The target was triose-phosphate isomerase from Bacillota.

Target sequence: MAEKRVIKPPFFEIGPKSYLYGDDILELAMAADKASEKYGVNIIFTTPVVDIRRVKENTKNIFVFAPHMDPIPVGRGLADILPESLVAAGAEGVMLNHCEKPLTFEVLEKTIERANEVGLTTIVCADSLADAAKIATLNPDIIVAEPSELIGTGVSVGKEYVEAATRSVKDVNEDILVLTAAGIANGDDVYNTIIAGADATGSSSGVAKAKDRAAMVDEMISAVRRAWDERNK

Starting minibinder sequence: MTLKHQIYVLQVDIDWLSIMIAAARREIQKLKKAGLPGSKQARRVVALVAELRARQQAVGRELDAVKAEYEASQ

Predicted starting complex, target first:
């Protein structure tokens, strides 16, 4: 049995959602893999389910995560995503409770249990810091704190958000890693988030919609490295 | 979830709402200084502040109730 890798700060999450498909997913994953090696920064690549095996077989540094799974046993489940099938495809973790695919607290708890049973690292999304504090009691590996209330409002928060998100989770369980991703559009936003105290940040449309996706990945991962080195000087 | 943890979660909610309200008020000031106090964006952010304050007041009432329940249980 291969050793399970543990994600350590600093790290960056890339989530192409359905902005890309086919060869564009693999191309982005390979750019991320190259940037991860170049800068020594861990990258979670939240990979469309159908692309997980192909991405895993063609990369070596990035952490290949599934974008969702269902808390079902082997058996029925025609259109469901079986945890065992994700592991078999090469997934190392799973993203849960994204705002586009929300789970009730009860379902989330069961799904985290299933992820733990099969050895998947859990990254769980919280739409508010109160939700992050609740979810922390379920002991996921990583919590994403993204304030959905401000999305699309033109209102931004800064360092205070990173500090509040970190405290809300780590006061419940200090071992949970906190990713904050409020308004990440470029390397400067990444730098500012990491220097403010985040374990990680991430991007979806900022990377997927970039004119030159590989260049944007390089810019953002370089910023993670710079901010982390400055913070730990 | 214990009453003590519920109090913590409600306090996190209140504190986060305060951060958002402060950020929204900063955006209103920015728009005012840019000569846009009656713009569509300014009206949207003013409405957001009102909504966030109402939510914070509601959470505050819930927090008071849970604190009273917790104190009674001691």
């Amino acid at each position: 049995m291969a050793e399970k890798r543990v994600i350590k700060p600093p790290f960056f999450e890339i989530g192409p959602k359905s902005y890309l498909y086919g060869d564009d997913i693999l191309e982005l994953a390979m750019a991320a893999d190259k940037a991860s090696e170049k800068y020594g920064v861990n990258i979670i690549f939240t990979t469309p389910v159908v692309d997980i095996r192909r991405v895993k077989e063609n990369t070596k540094n990035i952490f290949v995560f599934a974008p969702h799974m269902d808390p079902i046993p082997v058996g029925r489940g025609l259109a469901d995503i079986l945890p065992e099938s994700l592991v078999a495809a090469g997934a190392e973790g799973v993203m849960l409770n994204h705002c586009e695919k929300p789970l009730t607290f009860e379902v989330l708890e069961k799904t985290i249990e299933r992820a733990n049973e099969v050895g998947l690292t859990t990254i769980v999304c919280a739409d508010s810091l109160a939700d992050a504090a609740k979810i922390a009691t379920l002991n996921p590996d990583i919590i994403v704190a993204e304030p959905s209330e401000l999305i699309g409002t033109g209102v931004s928060v800064g360092k205070e958000y990173v500090e509040a998100a970190t405290r809300s989770v780590k006061d419940v369980n200090e071992d949970i890693l906190v990713l904050t991703a409020a308004g990440i559009a470029n390397g400067d936003d990444v730098y500012n988030t990491i220097i403010a105290g985040a374990d990680a940040t991430g991007s979806s449309s900022g990377v997927a919609k970039a004119k030159d996706r590989a260049a944007m990945v390089d810019e953002m991962i370089s910023a993670v490295r710079r901010a982390w080195d400055e913070r730990n000087k | 979830m214990t009453l003590k943890h519920q109090i913590y979660v409600l306090q996190v909610d209140i504190d986060w709402l305060s951060i958002m309200i402060a950020a929204a008020r900063r955006e209103i000031q920015k728009l005012k200084k840019a000569g846009l106090p009656g713009s569509k964006q300014a009206r949207r952010v003013v409405a957001l502040v009102a909504e966030l304050r109402a939510r914070q007041q509601a959470v505050g009432r819930e927090l008071d109730a849970v604190k009273a329940e917790y104190e009674a249980s001691q």

Every structure and binding outcome described here was computed, not measured.

## Variant 1: Leu52Phe

Leu52Phe, in the binder's second helix, left predicted affinity essentially unchanged. Leucine had made no consistent contact, whereas the larger ring reached target Leu150. Meanwhile, binder Trp16 lost target Val157 and binder Ala24 lost target Val155, which may have offset the gain. The starting sequence remained the working design.

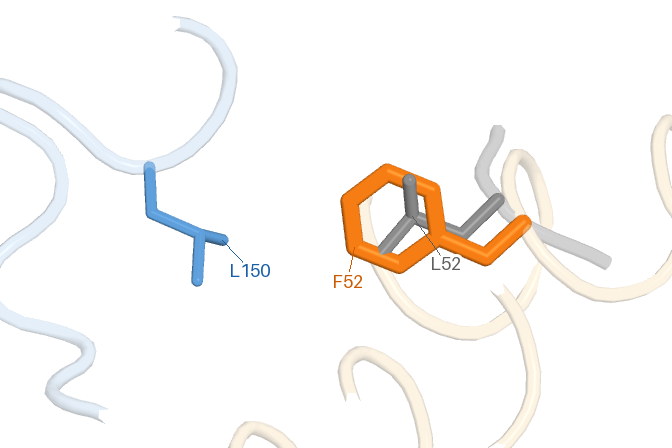
Leu52Phe beside target Leu150, with the old side chain in gray, the new one in orange and target residues in blue. In every panel, a dashed line is a polar contact in that particular model; the text counts only contacts that most of the models share.

## Variant 2: Tyr8Ile/Arg55Ala

Tyr8Ile/Arg55Ala was predicted to bind worse and was dropped. On the first helix, Tyr8 had rested against target Ala133 and Val172 and hydrogen-bonded to the target backbone at Arg167 and Ser168. On the second, Arg55 had formed a salt bridge with target Glu149. Neither new side chain could supply those polar bonds, but the variant's placement was too uncertain to show what mattered.

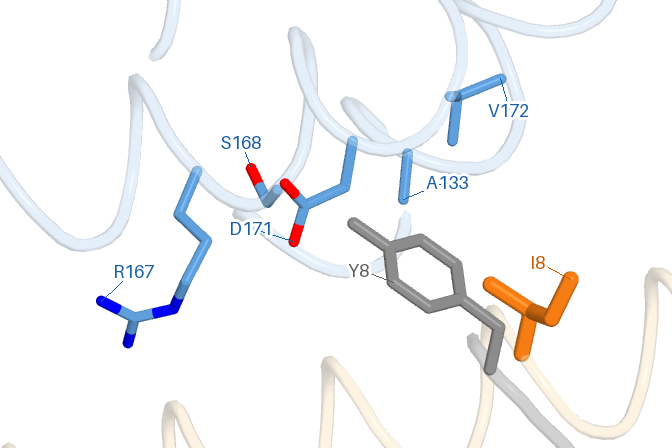
Tyr8Ile among target Ala133, Arg167, Ser168, Asp171 and Val172.

## Variant 3: Ile19Lys/Gln41Met

Predicted affinity decreased sharply with Ile19Lys/Gln41Met, which was discarded. Binder Ile19 had grazed target Val157, Glu160 and Ala164, while binder Gln41 had hydrogen-bonded to the backbone of target Thr153. No reliable complex emerged. A charge on a partly nonpolar surface and the loss of glutamine's amide were both plausible causes.

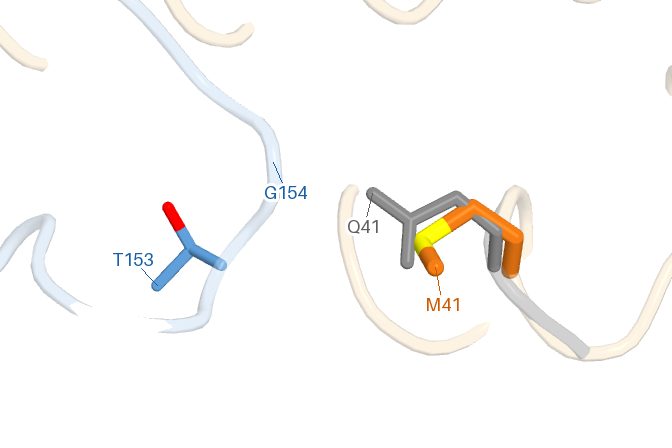
Gln41Met near target Thr153 and Gly154, with the variant overlaid on the earlier design's pose.

## Variant 4: Tyr8Arg/Val45Gln

Tyr8Arg/Val45Gln was predicted to impair binding, so the working design stood. The replacements removed the binder's ring from target Ala133 and Val172 and its valine from target Val155. Polar side chains probably suited these nonpolar spots less well, although their contacts could not be established.

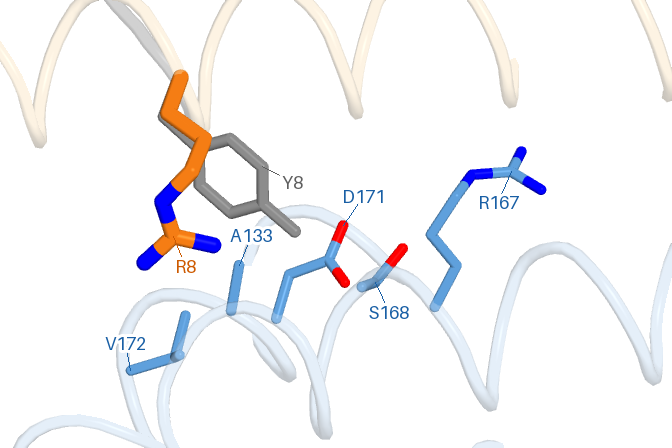
Tyr8Arg superimposed on the earlier pose, near target Ala133, Arg167 and Val172.

## Variant 5: Tyr8Phe/Trp16His

Tyr8Phe/Trp16His was predicted to bind better and became the working design. Binder Phe8 still covered target Ala133 and Val172, so the hydrogen bonds lost with tyrosine appeared dispensable here.

Binder Trp16 had lain against target Leu129, Pro147, Val157 and Tyr161. The smaller histidine kept the first two, added target Ser128 and hydrogen-bonded to target Glu149. Binder Ile19 and Met20 took up contact with target Tyr161, though some contacts elsewhere disappeared. A ring with a polar partner may have suited this mixed surface, but neither replacement was tested alone.

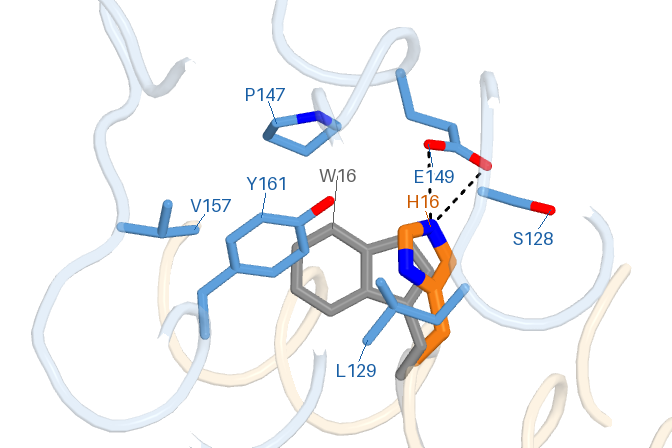
Trp16His among target Ser128, Leu129, Pro147, Glu149, Val157 and Tyr161.

## Variant 6: Leu48Ser

On its own, Leu48Ser greatly decreased predicted affinity and was not kept. This second-helix leucine had only brushed target Glu149, Leu150 and Thr153, yet with serine the binder had no dependable placement. Such light contacts did not explain so large an effect. Leucine may have supported the helix or sheltered the edge of the interface.

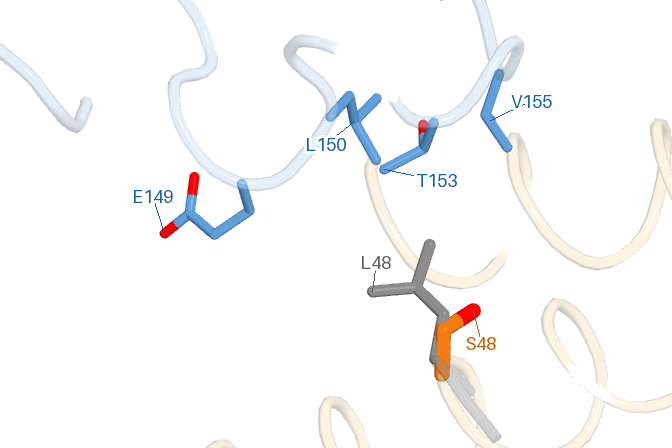
Leu48Ser overlaid on the earlier pose, beside target Glu149, Leu150, Thr153 and Val155.

## Variant 7: Asp15Glu

Asp15Glu greatly increased predicted affinity and was carried forward. The first-helix aspartate had lacked a regular partner, whereas glutamate lay against target Ala164 and formed a salt bridge with target Arg167. Since the charge was the same, the likely explanation was reach: an extra methylene brought the carboxylate within range of the arginine.

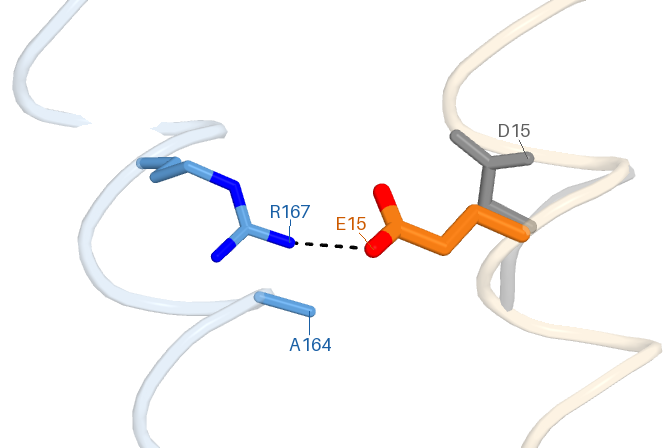
Asp15Glu with target Ala164 and Arg167.

## Variant 8: Val12Met/His16Arg

With Val12Met/His16Arg, the design was predicted to bind much worse, and both replacements were dropped. Binder Val12 had sat against target Leu129 and Ser168. One helical turn away, His16 had hydrogen-bonded to target Glu149 and the backbone of target Leu129. The new arrangement was uncertain, but long, flexible side chains may have fitted poorly where a compact valine and a ring had been.

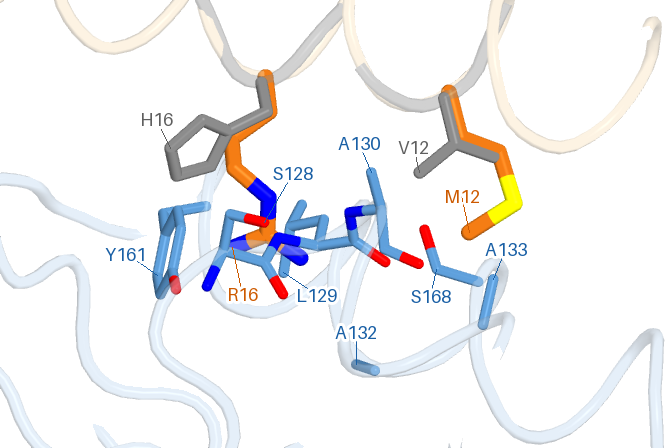
Val12Met/His16Arg laid over the earlier pose, near target Ser128, Leu129, Ala133, Tyr161 and Ser168.

## Variant 9: Met20Thr/Leu48His

Met20Thr/Leu48His was predicted to impair binding severely and was set aside. Binder Met20 had covered target Pro147, Leu150 and Tyr161, and binder Leu48 had skimmed the same loop around target Leu150. Neither new residue held a contact, and binder Leu52 and Arg55 lost their packing against target Glu149. This suggested that the loop favored nonpolar bulk.

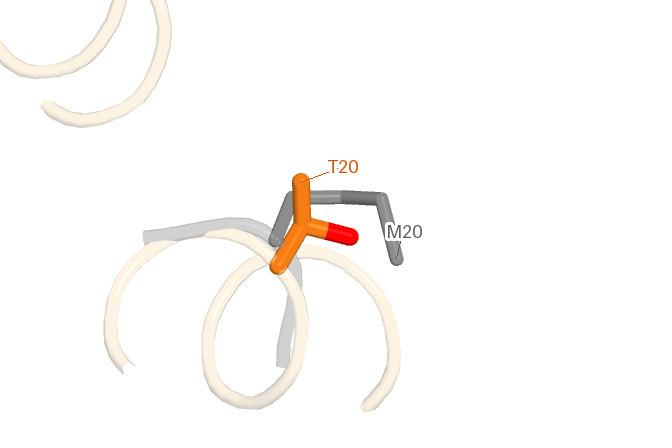
Met20Thr, with the old binder overlaid on the new pose and no target residue close enough to draw.

## Variant 10: Phe8His/Arg55Glu

A large decrease in predicted affinity followed Phe8His/Arg55Glu, leaving the working design unchanged. Histidine made the ring that had faced target Ala133 and Val172 more polar, while glutamate reversed the charge that had paired with target Glu149. Repulsion was a plausible contributor, though the modelled complex was unreliable and the two effects could not be separated.

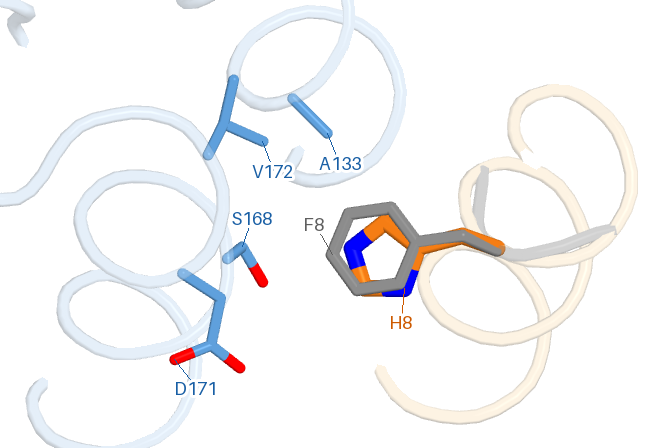
Phe8His superimposed on the earlier pose, among target Ala133, Ser168, Asp171 and Val172.

## Variant 11: Val45Ile/Leu48Tyr

Val45Ile/Leu48Tyr was predicted to bind far worse and was discarded. Binder Val45 had met target Val155, and binder Leu48 had lightly touched the target loop between Glu149 and Val155. Both replacements added bulk and may have crowded that loop, but no trustworthy pose was available to confirm this.

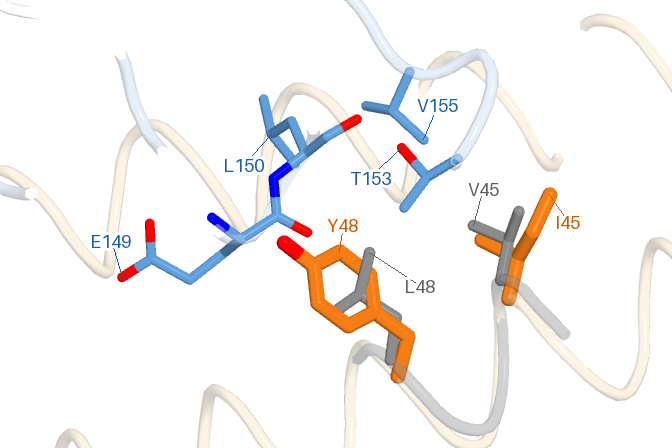
Val45Ile/Leu48Tyr overlaid on the earlier pose, beside target Glu149, Leu150, Thr153 and Val155.

## Variant 12: Glu51Arg/Val59Ala

Predicted affinity increased with Glu51Arg/Val59Ala, and both replacements entered the working design. Neither second-helix position consistently touched the target before or after. Elsewhere, binder Phe8 gained target Ser168 and Asp171, binder Met20 traded target Pro147 for Glu149, and binder His16 lost its contact and hydrogen bond with that glutamate. These shifts offered no clear explanation, and the benefit was presumably indirect.

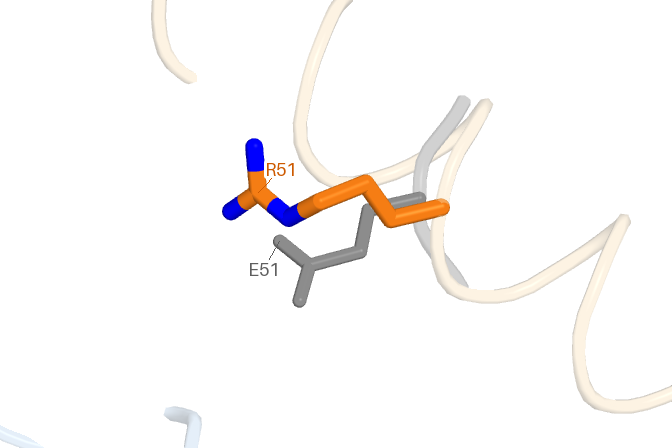
Glu51Arg, with no target residue near enough to be shown.

## Variant 13: His5Gln/Leu52Phe

His5Gln/Leu52Phe was predicted to improve binding and was retained. Binder Gln5 touched target Thr137 more lightly than histidine had. Binder Phe52 settled against target Glu149 and Leu150, where leucine had only grazed the glutamate. Among other gains and losses, binder Val12 reached target Ala133, and binder Met20 regained target Pro147 and Tyr161.

Fuller coverage of the loop may have helped. However, Leu52Phe alone had been neutral in the starting design, so the gain could have depended on Gln5 or on the intervening replacements.

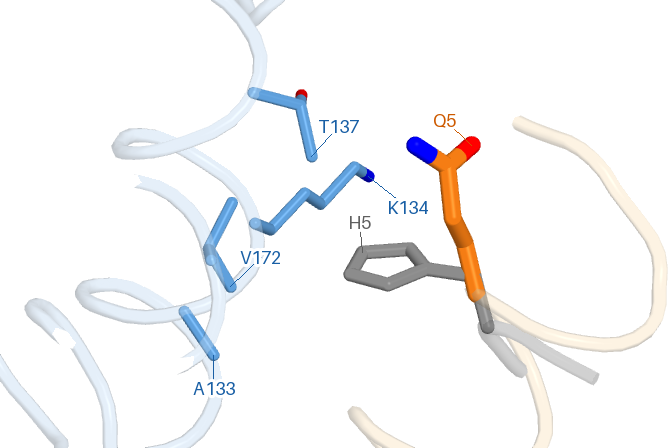
His5Gln near target Ala133, Lys134, Thr137 and Val172.

## Variant 14: His16Tyr/Met20Leu

His16Tyr/Met20Leu increased predicted affinity and became the working design. Binder His16 had contacted target Ser128 and Leu129, hydrogen-bonding to the latter's backbone. Tyrosine stayed against both, extended to target Pro147, Glu149 and Tyr161, and instead hydrogen-bonded to target Glu149 and the backbone of target Asp127.

Binder Leu20 kept only target Leu150 from methionine's contacts. The pair seemed complementary, with the longer ring covering surface that leucine left free, although neither could be credited separately.

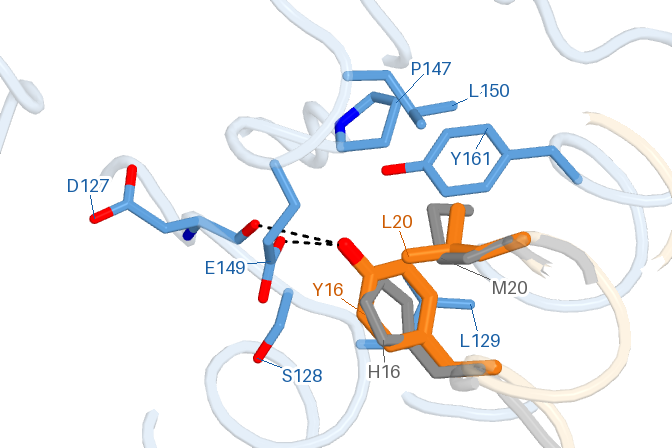
His16Tyr/Met20Leu among target Asp127, Ser128, Leu129, Pro147, Glu149, Leu150 and Tyr161.

## Variant 15: Ala23Leu

Ala23Leu was predicted to bind worse and was not adopted. The first-helix alanine had lightly touched target Val155, Ser156 and Val157, while leucine made firmer contact with the last of these. That added contact did not explain the decrease, but a small side chain may have let the helix sit closer to the loop.

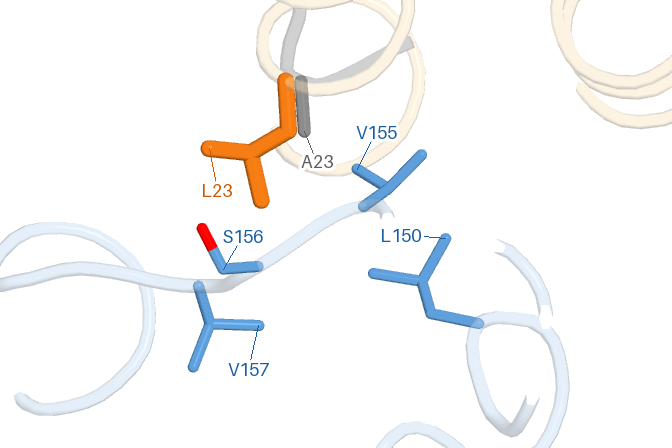
Ala23Leu beside target Leu150, Val155, Ser156 and Val157.

## The final design and the target's preferences

Variant 14 was the best overall, with a confidently modelled interface, and was predicted to bind far better than the start. It carried His5Gln/Tyr8Phe/Asp15Glu/Trp16Tyr/Met20Leu/Glu51Arg/Leu52Phe/Val59Ala.

Final sequence: MTLKQQIFVLQVDIEYLSILIAAARREIQKLKKAGLPGSKQARRVVALVARFRARQQAAGRELDAVKAEYEASQ

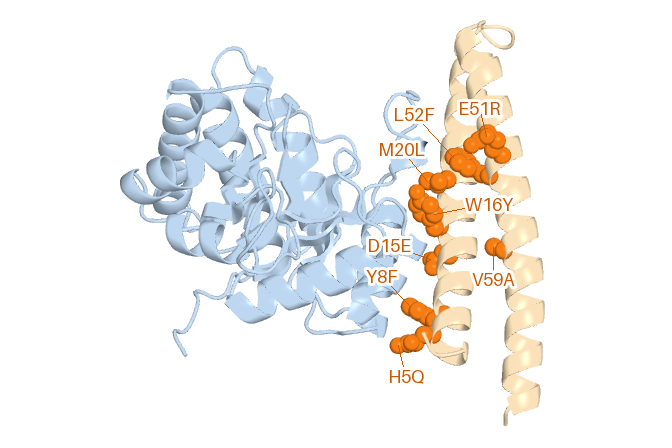
The whole final complex, with the target in pale blue, the binder in pale orange and side chains that differ from the start as orange spheres.

On the binder's first helix, the predictions favored nonpolar Phe8, Val9 and Val12 against the target helices bearing Leu129, Ala133 and Val172. They also favored a hydrogen-bonding ring at binder position 16, especially tyrosine paired with Leu20. The clearest single gain came from binder Glu15, an acid long enough to reach target Arg167.

Along the target loop, the favored design placed nonpolar binder Val45, Leu48 and Phe52 against target Val155, Thr153 and Leu150, respectively, with binder Gln41 and Arg44 hydrogen-bonding to the loop's backbone. Binder Arg55 and Arg26 paired with target Glu149 and Glu160.

The predictions argued against leucine at binder position 23 and against replacing binder Leu48, where every variant fared much worse. On the weaker evidence of paired replacements, they also disfavored charged or strongly polar residues at binder positions 8, 19, 20 and 45, long flexible ones at 12 and 16, and the loss of binder Gln41 or Arg55.